Side-chain replacements in a minibinder against a betaproteobacterial metal-binding protein

The target was a metal-binding protein from Betaproteobacteria.

Target sequence: MLKKLIACLLATTALQSALAAQLPEVTVYKDPDCGCCTEWVKHMQESGFKVKQVNTRAMDEERQRFGVPPQLASCHTAKVGGYTVEGHVPASAVKKMLAEKPSVRGLTIPGMPANAPGMGPHIVGTLKVYTLPKAGESSRLYSVE

Starting binder sequence: SFLEDAKKVYKIVKRLSKKNGLSKKDFDYIAGEVFAVANDLDDPSEKNIKKLFKAFLEWIKKR

Folding the sequences together gives this model.
Amino acid sequence: MLKKLIACLLATTALQSALAAQLPEVTVYKDPDCGCCTEWVKHMQESGFKVKQVNTRAMDEERQRFGVPPQLASCHTAKVGGYTVEGHVPASAVKKMLAEKPSVRGLTIPGMPANAPGMGPHIVGTLKVYTLPKAGESSRLYSVE
Amino acid sequence: SFLEDAKKVYKIVKRLSKKNGLSKKDFDYIAGEVFAVANDLDDPSEKNIKKLFKAFLEWIKKR
Repeated sequence: MLKKLIACLLATTALQSALAAQLPEVTVYKDPDCGCCTEWVKHMQESGFKVKQVNTRAMDEERQRFGVPPQLASCHTAKVGGYTVEGHVPASAVKKMLAEKPSVRGLTIPGMPANAPGMGPHIVGTLKVYTLPKAGESSRLYSVE
Repeated sequence: SFLEDAKKVYKIVKRLSKKNGLSKKDFDYIAGEVFAVANDLDDPSEKNIKKLFKAFLEWIKKR
């Protein structure tokens, strides 16, 4: 009886620990008045991420600090699992990145295209996601969501 | 060409918008967004334009 109770407790603890380790917390830096940024946060939360929001009026400084060049910039910058995620990148692409662990700085969707999460409808196979490159490297197409 | 593709997209969206009784505001929104996505994909085909139109139409109906 006691051995079965211990085995059950160990199994549930291991399962909960594995589940918690699958999705790192998302920290989002955004202007407090950015409505579409808030909608992206909601999209990430609905997709299973815990999200910490950091309001700032110095987004240019945050993008520079996290290595987001102006031509790849969007309205908000997030950190997740040691990666930088710029703009309205869908949770599917973020989860793919976390699983594949590519050798890049992160991901970006430059601007605010209407088919990105938090901007408009999801239309499968229409949303291009690009890499945020390491210094001296070029951005490339990562996925089409 | 960019201009020819834009004319094609707006013509098709205008026809679909009239068929669906859309306001000028909703037509302007959908036409702009359908063109932007079709241009990004380099796919101005009528099949793609209809797919995009339906998605944005459904989007504004949920609001």

All structures and effects on binding described here were computed predictions, and none was measured.

1. K51R replaced a lysine in binder helix 3 that only grazed target Ile123 and Val124. The substitution was predicted to enhance affinity for the target. Arg51 formed a hydrogen bond to the backbone of Val124, probably because its guanidinium group offered more reach and more donors than the lysine amine. This mutant became the parent, the design on which further replacements were made.

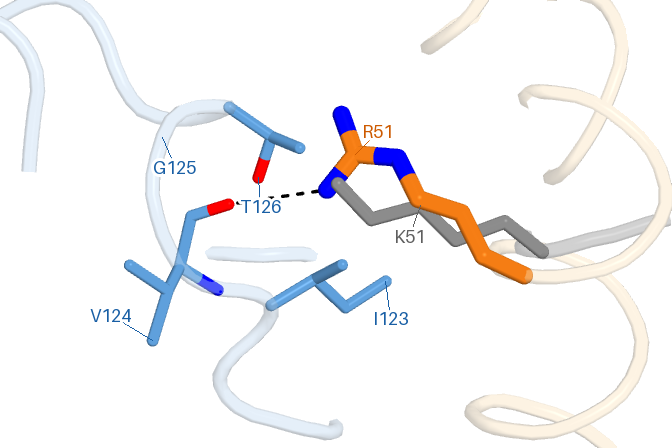
K51R beside target residues Ile123 to Thr126, with the old side chain in gray, the new one in orange and the target's residues in blue. Here and below, any dashes link polar atoms that lie close in one sampled model; some don't hold up in repeat predictions, and the text doesn't count them.

2. V37E replaced a valine in binder helix 2 that rested against target Asn115 and Thr126. Of the parent and this mutant, the better predicted binder was the parent, by a wide margin. The mutant could not be placed reliably on the target and was dropped. A charged carboxylate was probably a poor substitute for a compact nonpolar group in close contact with the loop.

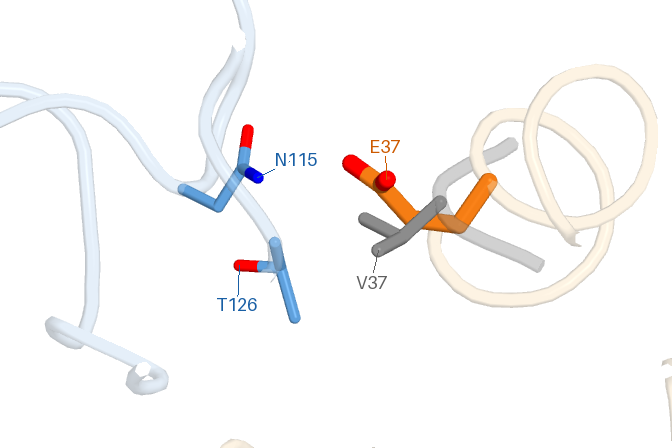
V37E, laid onto the parent's pose, with target Asn115 and Thr126.

3. L52I changed a helix 3 leucine that touched target Ile123. The replacement was best read as neutral for predicted binding. Ile52 kept the same contact, as might be expected of an equally large hydrophobic residue. Elsewhere, binder Asp42 gained a salt bridge with target Lys128, and binder Glu33 lost its contact with target Ala114. The parent was retained.

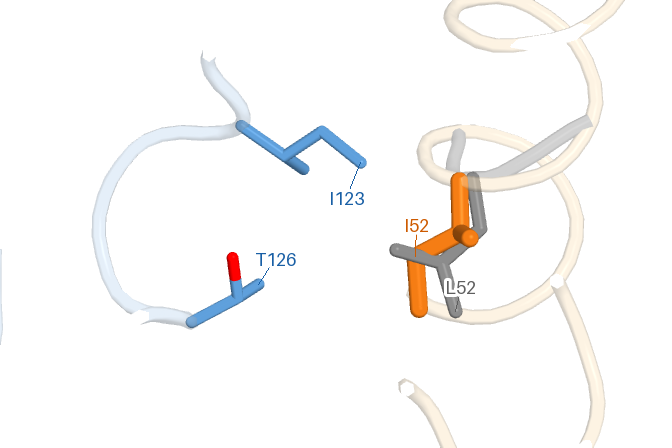
L52I with target Ile123 and Thr126.

4. V37H put histidine in place of the valine lying against target Asn115 and Thr126. The substitution sharply reduced predicted affinity. No dependable bound arrangement emerged, and Val37 stayed. The polar imidazole ring may have suited neither the shape nor the chemistry of the space that valine filled.

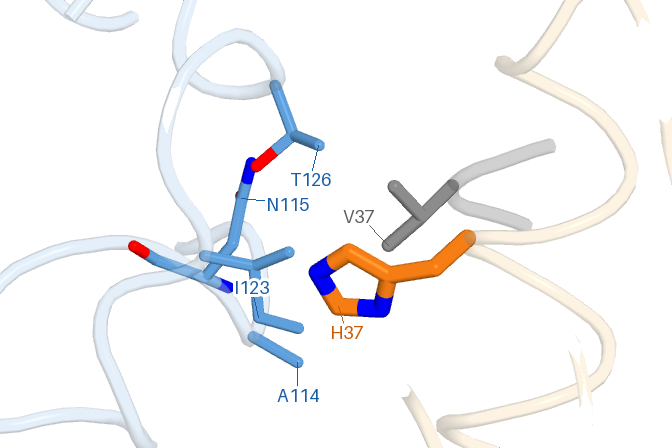
V37H with target Ala114, Asn115, Ile123 and Thr126.

5. A55V added two methyl groups to a helix 3 alanine that sat against target Pro121 and Ile123. Between mutant and parent, the parent was expected to bind far better, and it was kept. The modelling found no convincing position for the mutant. The helix probably approached the target too closely here to admit a branched side chain.

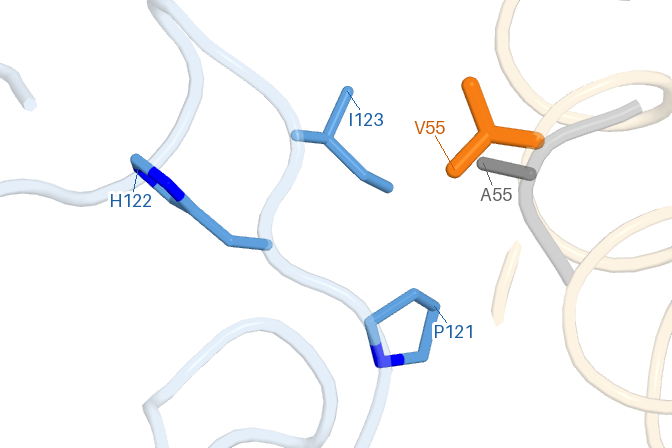
A55V with target Pro121, His122 and Ile123.

6. D40S changed a helix 2 aspartate whose backbone was hydrogen-bonded to target Lys128. In the predictions, this counted as a neutral replacement for binding. Ser40 made the same backbone bond, suggesting that a small polar residue was enough and that the negative charge was dispensable, even beside a lysine. The parent kept Asp40.

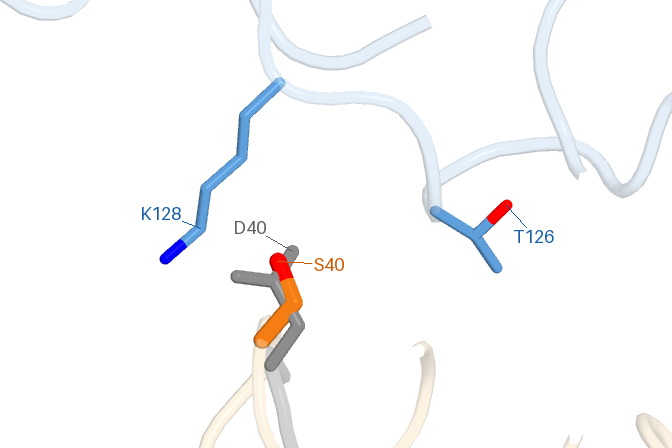
D40S with target Thr126 and Lys128.

7. L52F exchanged the helix 3 leucine next to target Ile123 for an aromatic residue. The substitution raised computed affinity. Phe52 held the Ile123 contact and also reached target Thr126, so the broader ring probably covered more of the loop than leucine or isoleucine could. This mutant became the parent.

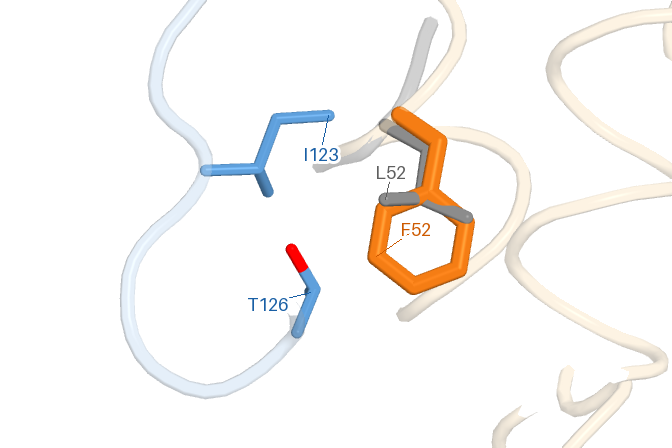
L52F with target Ile123 and Thr126.

8. E33A shortened a helix 2 glutamate that leaned on target Ala114. Of the two designs, the better predicted binder was the mutant, which was carried forward. Ala33 made only marginal contact with Ala114, so added packing did not explain the gain. Removing a long, charged side chain may have spared the cost of immobilizing and partly desolvating it beside a nonpolar residue.

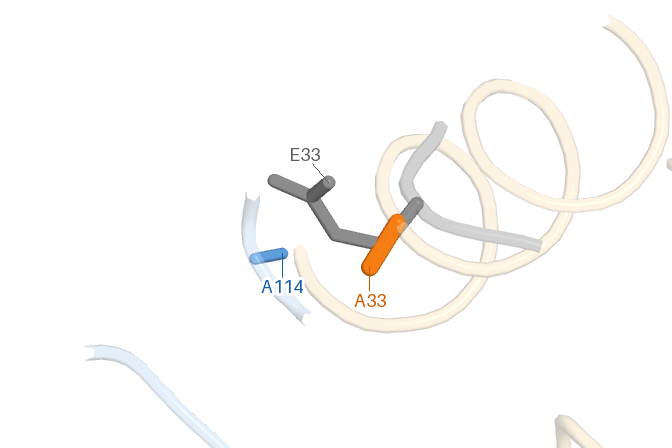
E33A with target Ala114.

9. W59Y replaced the helix 3 tryptophan that lay across target Met119, Gly120 and Pro121. The change amounted to a neutral one for modelled binding. Tyr59 lost Met119 but still covered Gly120 and Pro121, suggesting that either aromatic face could serve against this glycine and proline pair. Trp59 remained in the parent.

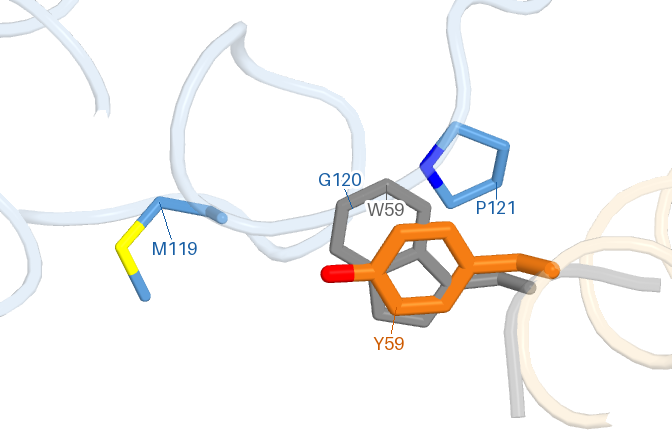
W59Y with target Met119, Gly120 and Pro121.

10. F56W enlarged a helix 3 phenylalanine in contact with target Ala114, Pro121 and Ile123. The substitution was predicted to reduce affinity and was not kept. Trp56 retained all of those partners and added target Asn115, so the contacts alone did not account for the loss. The bulkier indole may have fitted less comfortably than a phenyl ring.

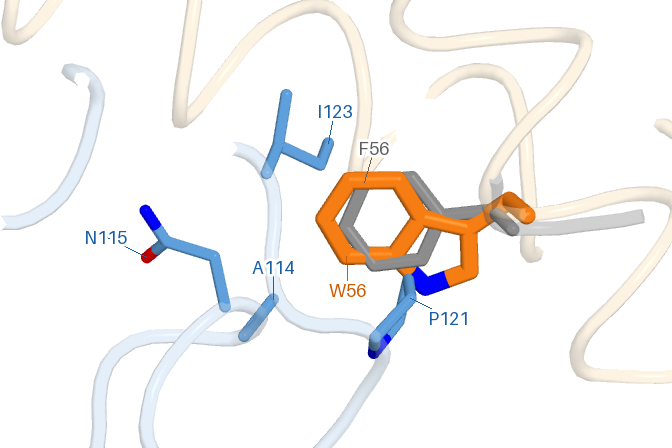
F56W with target Ala114, Asn115, Pro121 and Ile123.

11. V37S placed a small hydroxyl side chain where valine met target Asn115 and Thr126. Of the pair, the parent was by far the stronger predicted binder, and it stayed. The mutant's placement on the target was uncertain. Since serine fared as poorly as glutamate and histidine, excess bulk could not be the whole explanation, and the likelier common cause was loss of valine's nonpolar packing.

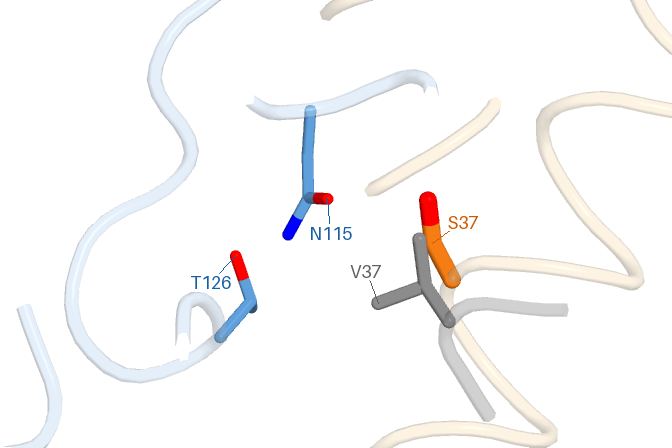
V37S with target Asn115 and Thr126.

12. D40L replaced the aspartate that, in this parent, both lay against target Lys128 and bonded to it through the binder backbone. The replacement was a large downgrade to predicted binding, gave no trustworthy complex and was discarded. Given that serine had been tolerated, the trouble probably came from hydrophobic bulk beside the lysine rather than from the lost charge.

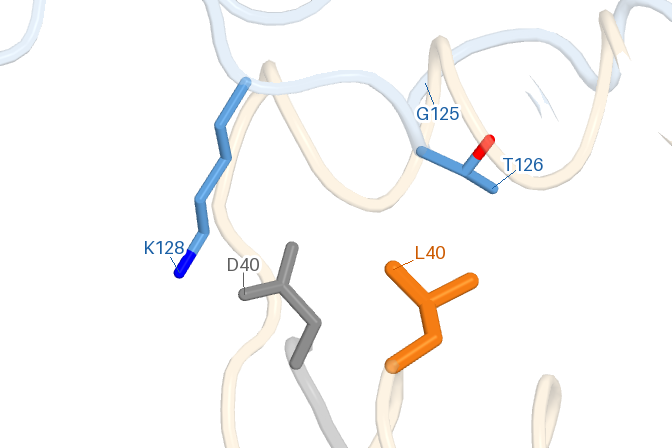
D40L, laid onto the parent's pose, with target Gly125, Thr126 and Lys128.

13. F52Y added a hydroxyl to the binder ring that spanned target Ile123 and Thr126. The substitution was neutral with respect to computed affinity. Tyr52 touched the same residues, which suggested that the ring did the work and the hydroxyl added little. The parent kept Phe52.

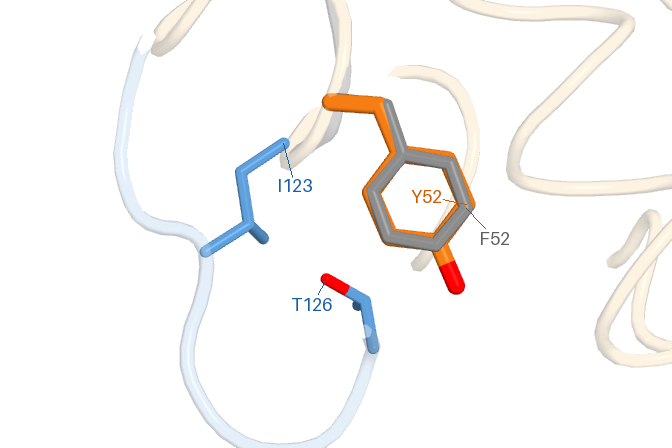
F52Y with target Ile123 and Thr126.

14. A33R lengthened the helix 2 alanine that just brushed target Ala114. Between the two designs, the predictions favored the parent as the better binder, so Ala33 stayed. Arg33 made fuller contact with Ala114, and binder Arg51 gained packing against target Ile123, yet the extra contacts brought no net benefit. With both glutamate and arginine ranking below alanine, the position appeared to disfavor long side chains of either charge.

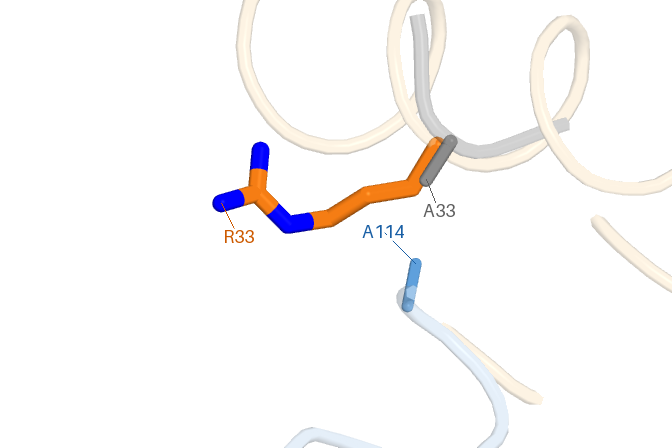
A33R with target Ala114.

15. F56I put a branched aliphatic residue in place of the ring set among target Ala114, Pro121 and Ile123. This was a severe downgrade to modelled binding, and the parent stood. No reliable binding geometry was found. Together with the tryptophan mutant, the result suggested that the site needed both the flat shape and the particular size of phenylalanine.

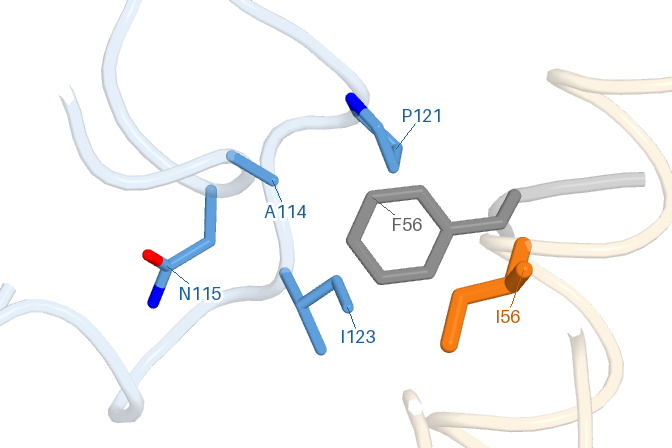
F56I with target Ala114, Asn115, Pro121 and Ile123.

16. A36E changed a helix 2 alanine that had no consistent contact with the target. The substitution enhanced predicted affinity. Glu36 formed a hydrogen bond to the backbone of target Ala114, its length presumably letting the carboxylate reach an amide group and add a polar anchor where alanine offered none. This mutant became the parent.

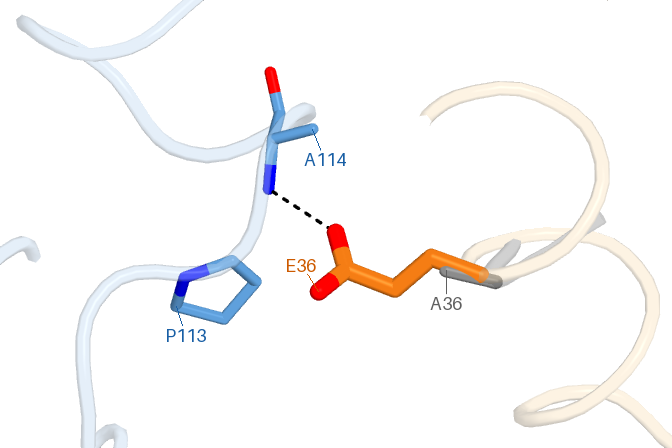
A36E with target Pro113 and Ala114.

17. L41H replaced a helix 2 leucine that pressed against target Thr126. Of parent and mutant, the parent was expected to bind better, and Leu41 was kept. His41 only skimmed target Gly125 and Thr126, so the more polar ring probably failed to reproduce leucine's close hydrophobic contact.

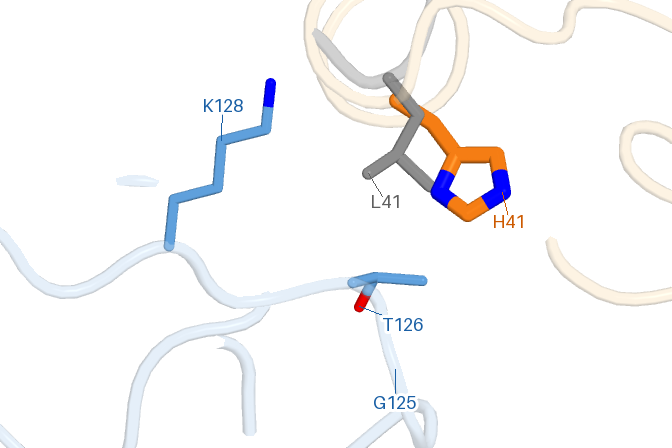
L41H with target Gly125, Thr126 and Lys128.

The best design in the series carried E33A, A36E, K51R and L52F. It ranked far above the starting design in predicted binding, and its interface was modelled with confidence.

Final binder sequence: SFLEDAKKVYKIVKRLSKKNGLSKKDFDYIAGAVFEVANDLDDPSEKNIKRFFKAFLEWIKKR

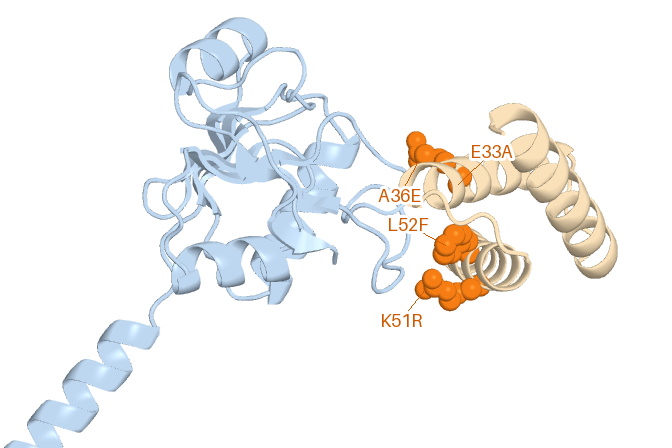
The whole final complex, with the target in pale blue, the binder in pale orange and the side chains that differed from the start as orange spheres.

The predictions favored a binder that laid closely fitted nonpolar side chains from helices 2 and 3 against the target's loop residues between Ala114 and Thr126. On the binder, Val37, Ala55 and Phe56 tolerated none of the replacements tried, and appeared to need a compact hydrophobic group, a very small side chain and a phenyl ring, respectively. Position 52 did best with phenylalanine or tyrosine spanning target Ile123 and Thr126. Position 59 accepted tryptophan or tyrosine over target Gly120 and Pro121, and position 41 preferred leucine to histidine against target Thr126.

Around that core, the predictions favored long polar side chains that reached the target's backbone, with binder Arg51 bonding to Val124 and binder Glu36 to Ala114. They also favored alanine at binder position 33 and a small polar residue, aspartate or serine, at position 40 beside target Lys128. The choices to avoid were polar residues at 37 and 41, added bulk at 55, a larger ring or an aliphatic residue at 56, a bulky hydrophobic residue at 40 and long charged side chains at 33.